The starting design is an 85-residue helical minibinder that lays its third and fourth helices against a mostly helical face of the copper chaperone CopZ from Niabella.

Target sequence: MKLIEVFKTNVLDKAAARELAKSLRRLFPGSKISFDLDDCDRILRIESPAPIDVRQVTFSLKTEGYRADVLH

Starting binder: GYYIYIVKAKEILKKLDEFVAIVKENPEAKKDKDFIDAVRKYSRQFYSLQHEFREKVPDSEDLKELKKEFNELMYKIFDRGLLLL

Binder helix 3 runs from the target's Thr63 and Glu64, past Phe59, to a patch formed by Ser23, Arg26 and Leu27. Helix 4 also meets the target's Phe59 and reaches its Asp53 and Arg55. All structures and binding changes here come from computational prediction, with nothing measured at the bench. Each trial modifies the best design so far, which I'll call the template.

The first trial is D79W in helix 4, replacing an aspartate that forms a salt bridge with the target's Arg55. In predicted binding, the variant falls far short of the template. It has no reliably modelled position on the target, so there are no new contacts to read. Losing the charge pair is a plausible cause, though the bulky indole could add problems of its own.

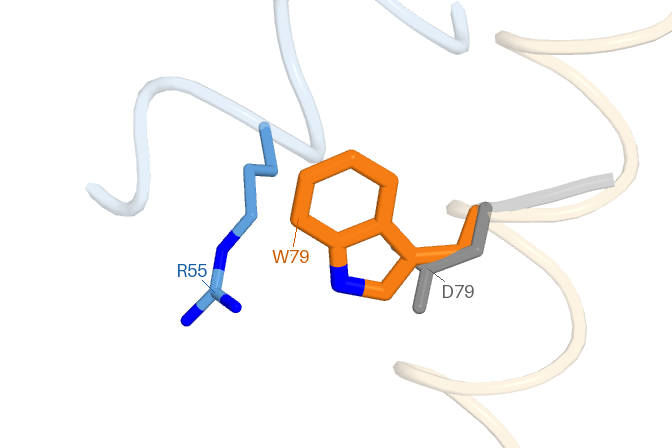
D79W beside the target's Arg55, with the old side chain gray, the new one orange and the target's residues blue. Here and below, any dashes link polar atoms that lie close in one sampled model; the text goes by what most predictions agree on, which may be fewer bonds.

Next comes F46I in helix 3, where the phenylalanine rests against the target's Phe59. The variant's predicted grip is far looser than before, and no dependable bound arrangement emerges. Isoleucine is shorter and branches close to the backbone, so it may fail to replace the ring's packing, either against the target or within the binder.

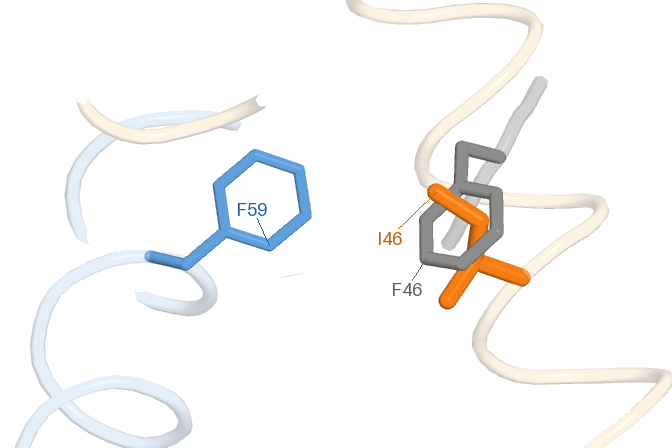
F46I, shown with the target's Phe59.

H51I changes a helix 3 histidine that hydrogen bonds to the target's Ser23 and lies against Ser23, Arg26 and Leu27. Carrying H51I, the binder is predicted to form a much stronger interaction, and it becomes the template. Ile51 keeps the contacts with Arg26 and Leu27, and probably suits the leucine and the arginine's hydrocarbon stem better than a polar ring does. Nearby, binder Tyr47 trades its hydrogen bonds to the target's Ser23 and Ser60 for one to the Ser23 backbone, and binder Phe46 loses contact with the target's Phe59.

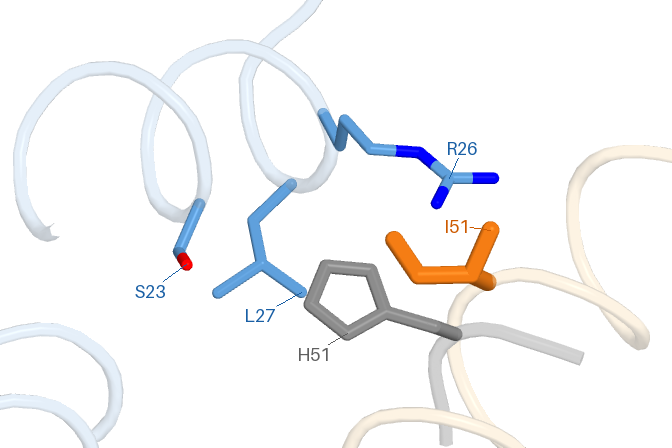
H51I among the target's Ser23, Arg26 and Leu27.

S43D alters a small helix 3 residue tucked against the target's Phe59 and Thr63. Predicted affinity falls sharply, and the variant cannot be placed with confidence. A likely explanation is that aspartate brings extra bulk and a charge into a snug site with no positive partner.

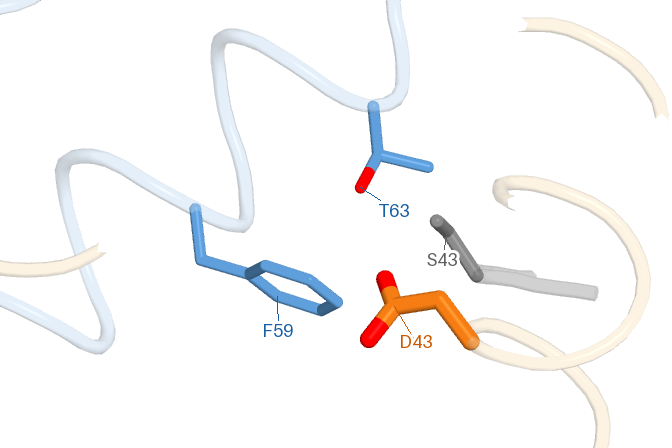
S43D laid onto the template's pose, near the target's Phe59 and Thr63.

L85E replaces the binder's C-terminal leucine, a loop residue that leans on the target's Lys62. The variant's computed binding underperforms the template by a wide margin. One might expect glutamate to pair with the lysine, but there is no trustworthy complex to support that. The leucine may be supplying nonpolar packing that a carboxylate cannot.

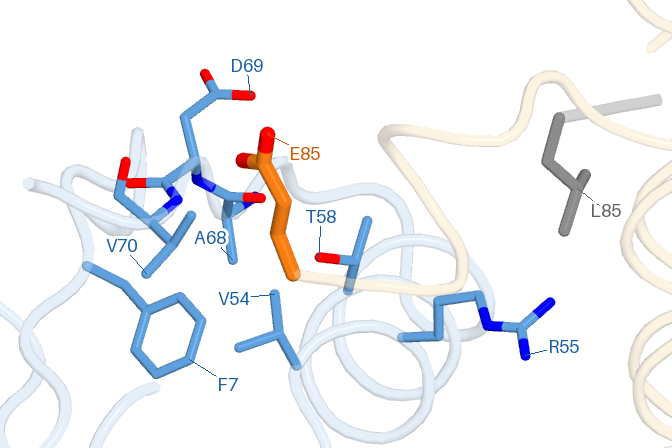
L85E superimposed on the template's pose, with target residues including Phe7, Val54, Arg55, Thr58 and Val70.

D79G removes the side chain of the binder aspartate that pairs with the target's Arg55. The modelled grip is much looser than before, again without a credible bound position. Glycine can destabilize a helix, but since both a very large and a very small replacement fare badly, the lost salt bridge is the simplest shared explanation.

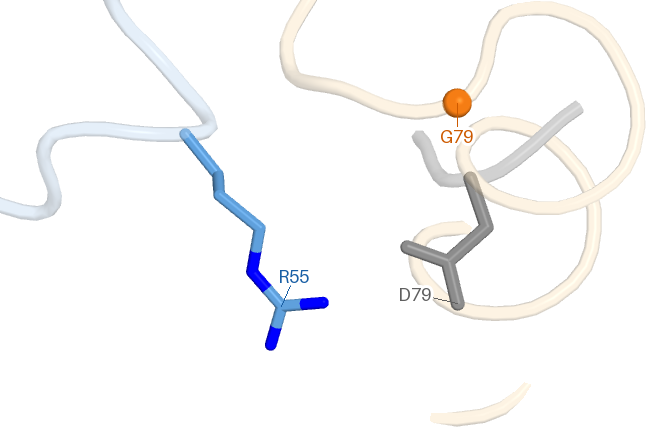
D79G laid onto the template's pose, next to the target's Arg55.

F78I swaps out a helix 4 ring that contacts the target's Arg55, Gln56 and Phe59. With this substitution, the predicted interaction is stronger than the template's, and Ile78 is carried forward. It touches the same target residues, while binder Gln50 loses contact with the target's Leu27 and binder Tyr75 with its Asp53. The smaller side chain may settle more easily in this background, but the contacts don't explain the gain.

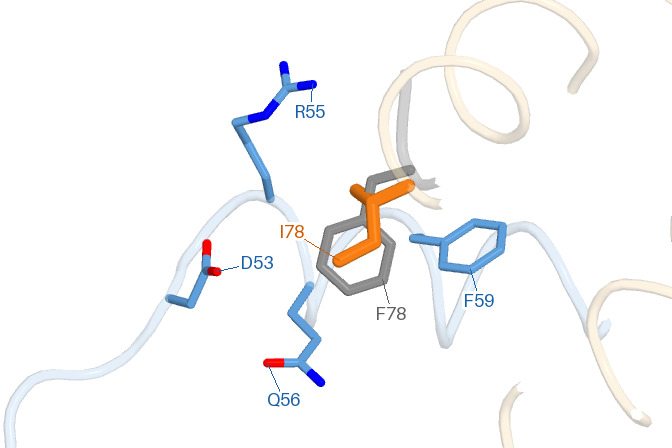
F78I with the target's Asp53, Arg55, Gln56 and Phe59.

The next trial combines S43Y, E55D and G81V. In helix 3, Ser43 sits against the target's Phe59 and Thr63, and Glu55 forms a salt bridge with its Arg26; in helix 4, Gly81 only grazes Phe59. Expected affinity drops steeply, and the binder's placement becomes uncertain. Tyrosine and valine could both crowd Phe59, and the shorter aspartate might not reach Arg26, but the effects cannot be separated.

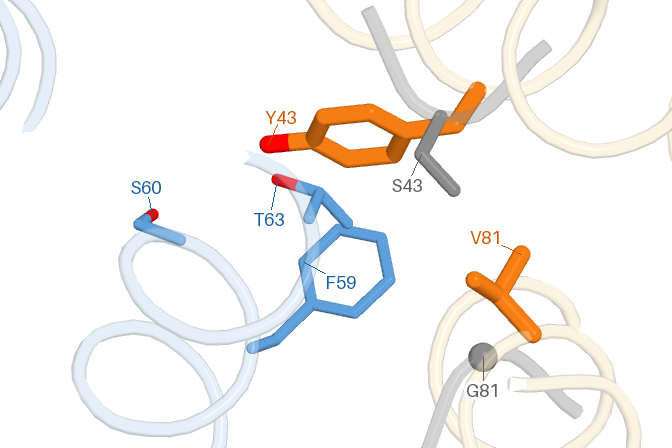
S43Y and G81V around the target's Phe59, Ser60 and Thr63.

S43L changes only the serine facing the target's Phe59 and Thr63. This variant's predicted binding lags far behind the template's. Leu43 still touches both residues, and binder Tyr75 regains its hydrogen bond to the target's Asp53, so the contacts alone look harmless. Taken with S43D, the result suggests a size limit, since a larger side chain is disfavored whether charged or nonpolar.

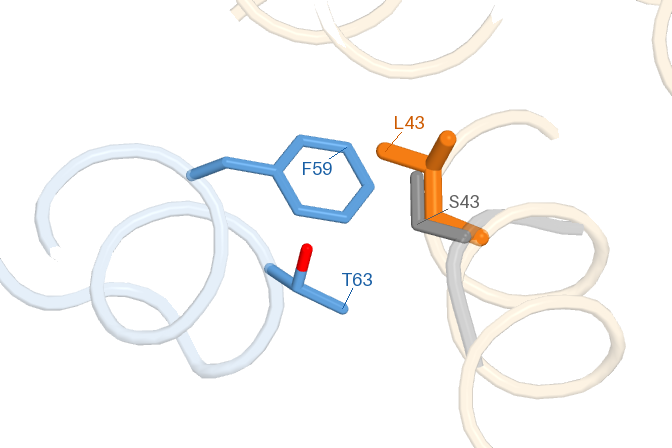
S43L beside the target's Phe59 and Thr63.

Y47I, one turn along helix 3, replaces a tyrosine that contacts the target's Ser23 and Leu27 and hydrogen bonds to the Ser23 backbone. The computed grip is tighter than before, making this the new template. Ile47 engages a different patch, the target's Phe59, Ser60 and Thr63. Binder Arg44 and Gln50 pick up packing with the target's Thr63 and Leu27 respectively, while binder Arg54 stops packing against Leu27. A compact nonpolar residue probably fits against the Phe59 helix better than a long ring that reaches across to Ser23.

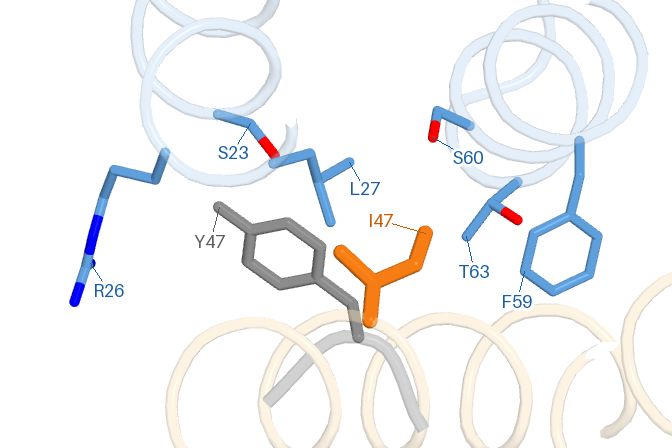
Y47I with the target's Ser23, Arg26, Leu27, Phe59, Ser60 and Thr63.

R54G strips away a helix 3 arginine that now rests on the target's Pro29. Carrying it, the binder forms a predicted interaction that roughly matches the template's, so the template keeps Arg54. Gly54 makes no consistent contact with the target, which suggests that the arginine's packing at this edge contributes little.

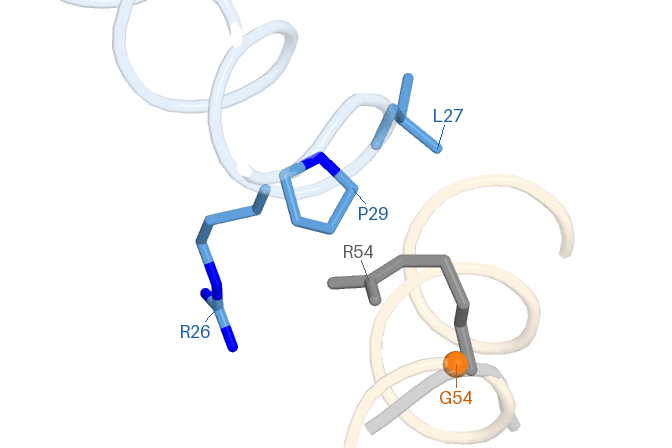
R54G near the target's Arg26, Leu27 and Pro29.

I51Y puts a ring in place of the binder isoleucine lying against the target's Arg26 and Leu27. Modelled affinity falls. Tyr51 keeps both contacts and adds packing and a hydrogen bond with the target's Ser23, but binder Ile47 loses touch with the target's Ser60. As with the original histidine, a rigid ring here may disturb how the helix seats, at a cost the hydrogen bond does not repay.

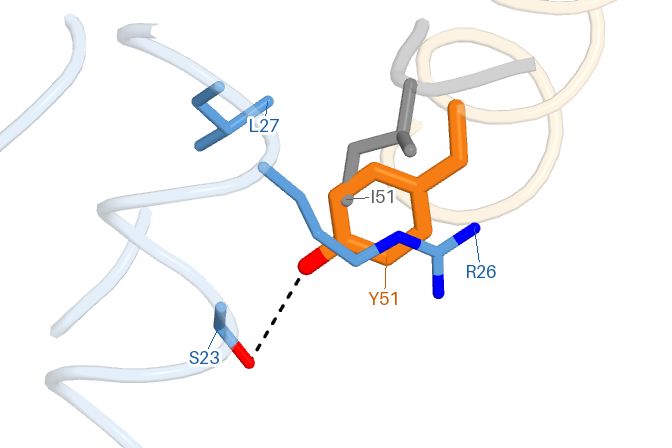
I51Y among the target's Ser23, Arg26 and Leu27.

Q50M, M74Q and I78F arrive together. Gln50 in helix 3 touches the target's Leu27 and hydrogen bonds to its Gln56. In helix 4, Met74 just brushes that glutamine, and Ile78 contacts the target's Arg55, Gln56 and Phe59. The variant is predicted to underperform the template. Met50 lies against Gln56 without the hydrogen bond, Gln74 finds no lasting contact, and Phe78 touches only Gln56 and Phe59. Binder Arg54 leaves the target's Pro29 to hydrogen bond with Gln56, and binder Ile77 gains contact with Phe59. Losing the Gln50 amide or reversing F78I could each contribute, but neither is isolated here.

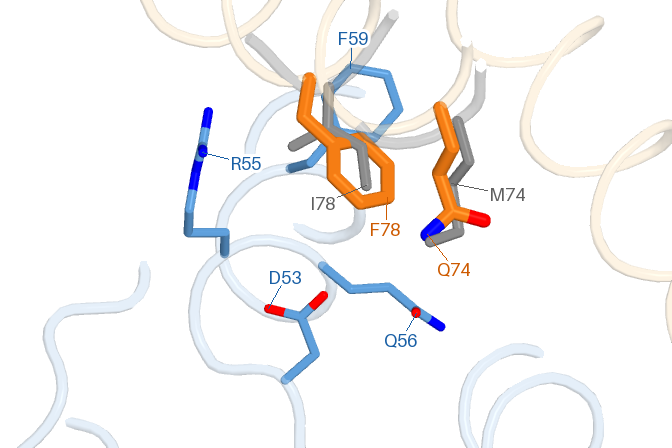
I78F and M74Q with the target's Asp53, Arg55, Gln56 and Phe59.

R40P replaces a helix 3 arginine that hydrogen bonds to the backbone of the target's Lys62 and touches Thr63. The predicted grip is about as tight as before, and the template stays. Pro40 hardly reaches Thr63, while binder Leu85 gains contact with the target's Phe59. The arginine's contacts appear dispensable, although it is unclear why a proline, which usually strains a helix, is tolerated.

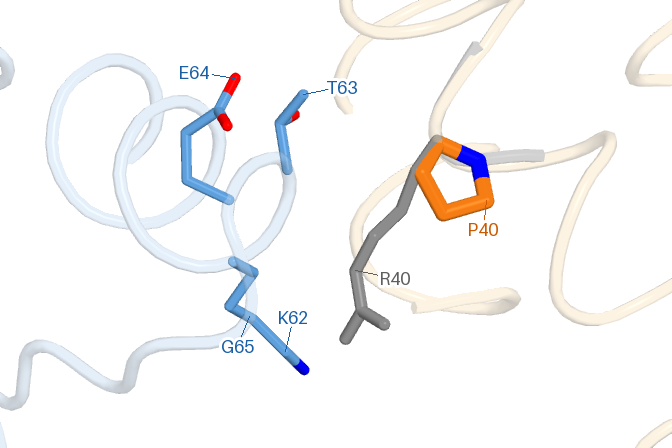
R40P alongside the target's Lys62, Thr63, Glu64 and Gly65.

Another combination is I51Q, I78F and L82E. Beforehand, binder Ile51 contacts the target's Arg26 and Leu27, Ile78 its Arg55, Gln56 and Phe59, and Leu82, in helix 4, its Arg55, Thr58 and Phe59. Carrying all three substitutions, the binder forms a stronger predicted interaction and becomes the template.

Gln51 preserves the packing while hydrogen bonding to the target's Arg26 and to both the side chain and backbone of Ser23. Phe78 keeps the isoleucine's partners, and Glu82 forms a salt bridge with Arg55. Binder Phe46, Arg54 and Tyr75 recover contacts with the target's Phe59, Leu27 and Asp53 respectively, and binder Arg40 loses its hydrogen bond. Flexible glutamine may satisfy polar groups without the awkwardness of a ring, but the gain belongs to the whole set.

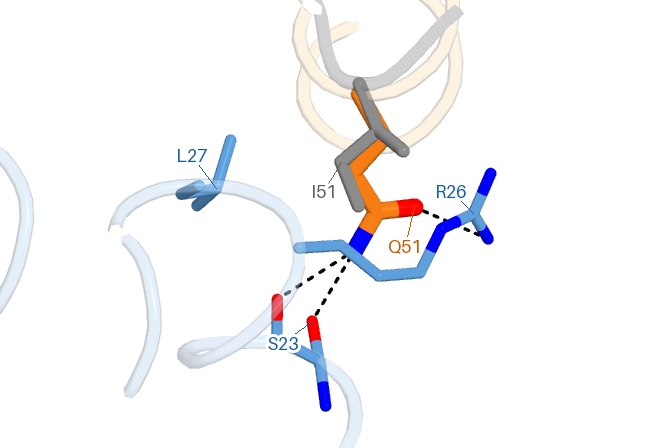
I51Q with the target's Ser23, Arg26 and Leu27.

I47Y restores tyrosine where the binder's isoleucine sits against the target's Phe59, Ser60 and Thr63. Predicted affinity falls a long way. Tyr47 contacts the target's Ser23, Leu27 and Ser60 and hydrogen bonds to the Ser23 backbone, giving up Phe59 and Thr63. Binder Arg40 regains its bond to the target's Lys62 backbone, but binder Gln51 loses one to Ser23. This agrees with the Y47I trial, and competition between Tyr47 and Gln51 for the same serine may add to the cost.

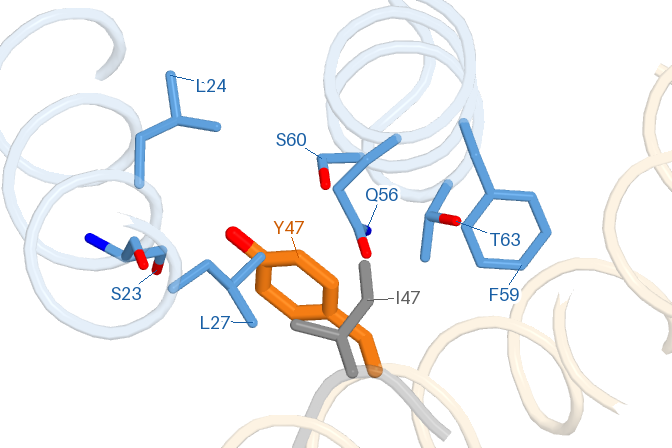
I47Y amid target residues including Ser23, Leu27, Phe59, Ser60 and Thr63.

E82A removes the helix 4 glutamate that pairs with the target's Arg55. The variant's computed binding parallels that of the template, which is retained. Ala82 has no persistent target contact, so this salt bridge seems to add little and is unlikely to explain the earlier combination's gain. Binder Asp79 may already give Arg55 the partner it needs.

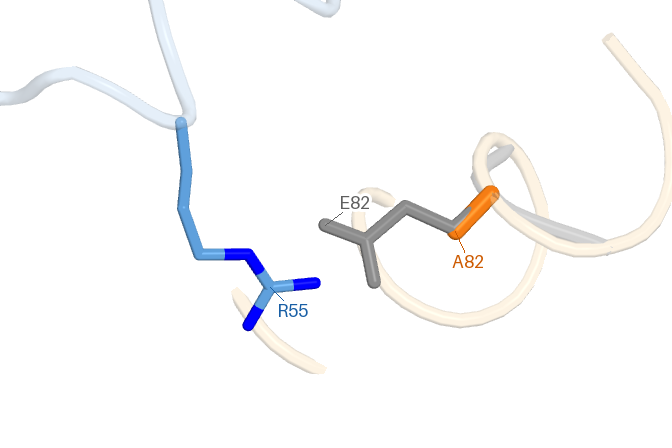
E82A next to the target's Arg55.

The best design overall is the one produced by I51Q, I78F and L82E, and it is predicted to bind far better than the start. Because position 78 returns to phenylalanine, its net substitutions are Y47I, H51Q and L82E.

Final binder: GYYIYIVKAKEILKKLDEFVAIVKENPEAKKDKDFIDAVRKYSRQFISLQQEFREKVPDSEDLKELKKEFNELMYKIFDRGELLL

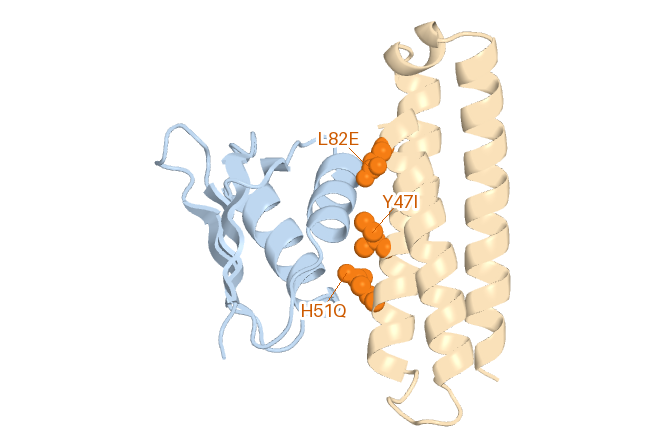
The whole final complex, with the target pale blue, the binder pale orange and the side chains that differ from the start as orange spheres.

For this face of CopZ, the predictions favor close, mostly nonpolar packing around the target's Phe59 and Thr63. On the binder, that means a small serine at 43, phenylalanine at 46 and a compact isoleucine at 47. Position 78 takes a hydrophobic residue: isoleucine does better in the only isolated comparison, although the best design carries phenylalanine. Facing the target's Ser23, Arg26 and Leu27, position 51 does best without a ring, as isoleucine or, within the combination tested, glutamine. The predictions also favor keeping binder Asp79 opposite the target's Arg55 and Leu85 at the binder's terminus, with weaker evidence for its Gln50 and Glu55, which change only alongside other residues.

Binder positions 40, 54 and 82 look more forgiving, as each can lose its contacts with little predicted effect. The things to avoid are added bulk or charge at 43, tyrosine at 47, aromatic rings at 51, trading the ring at 46 for isoleucine, an acid at 85 and loss of the acid at 79.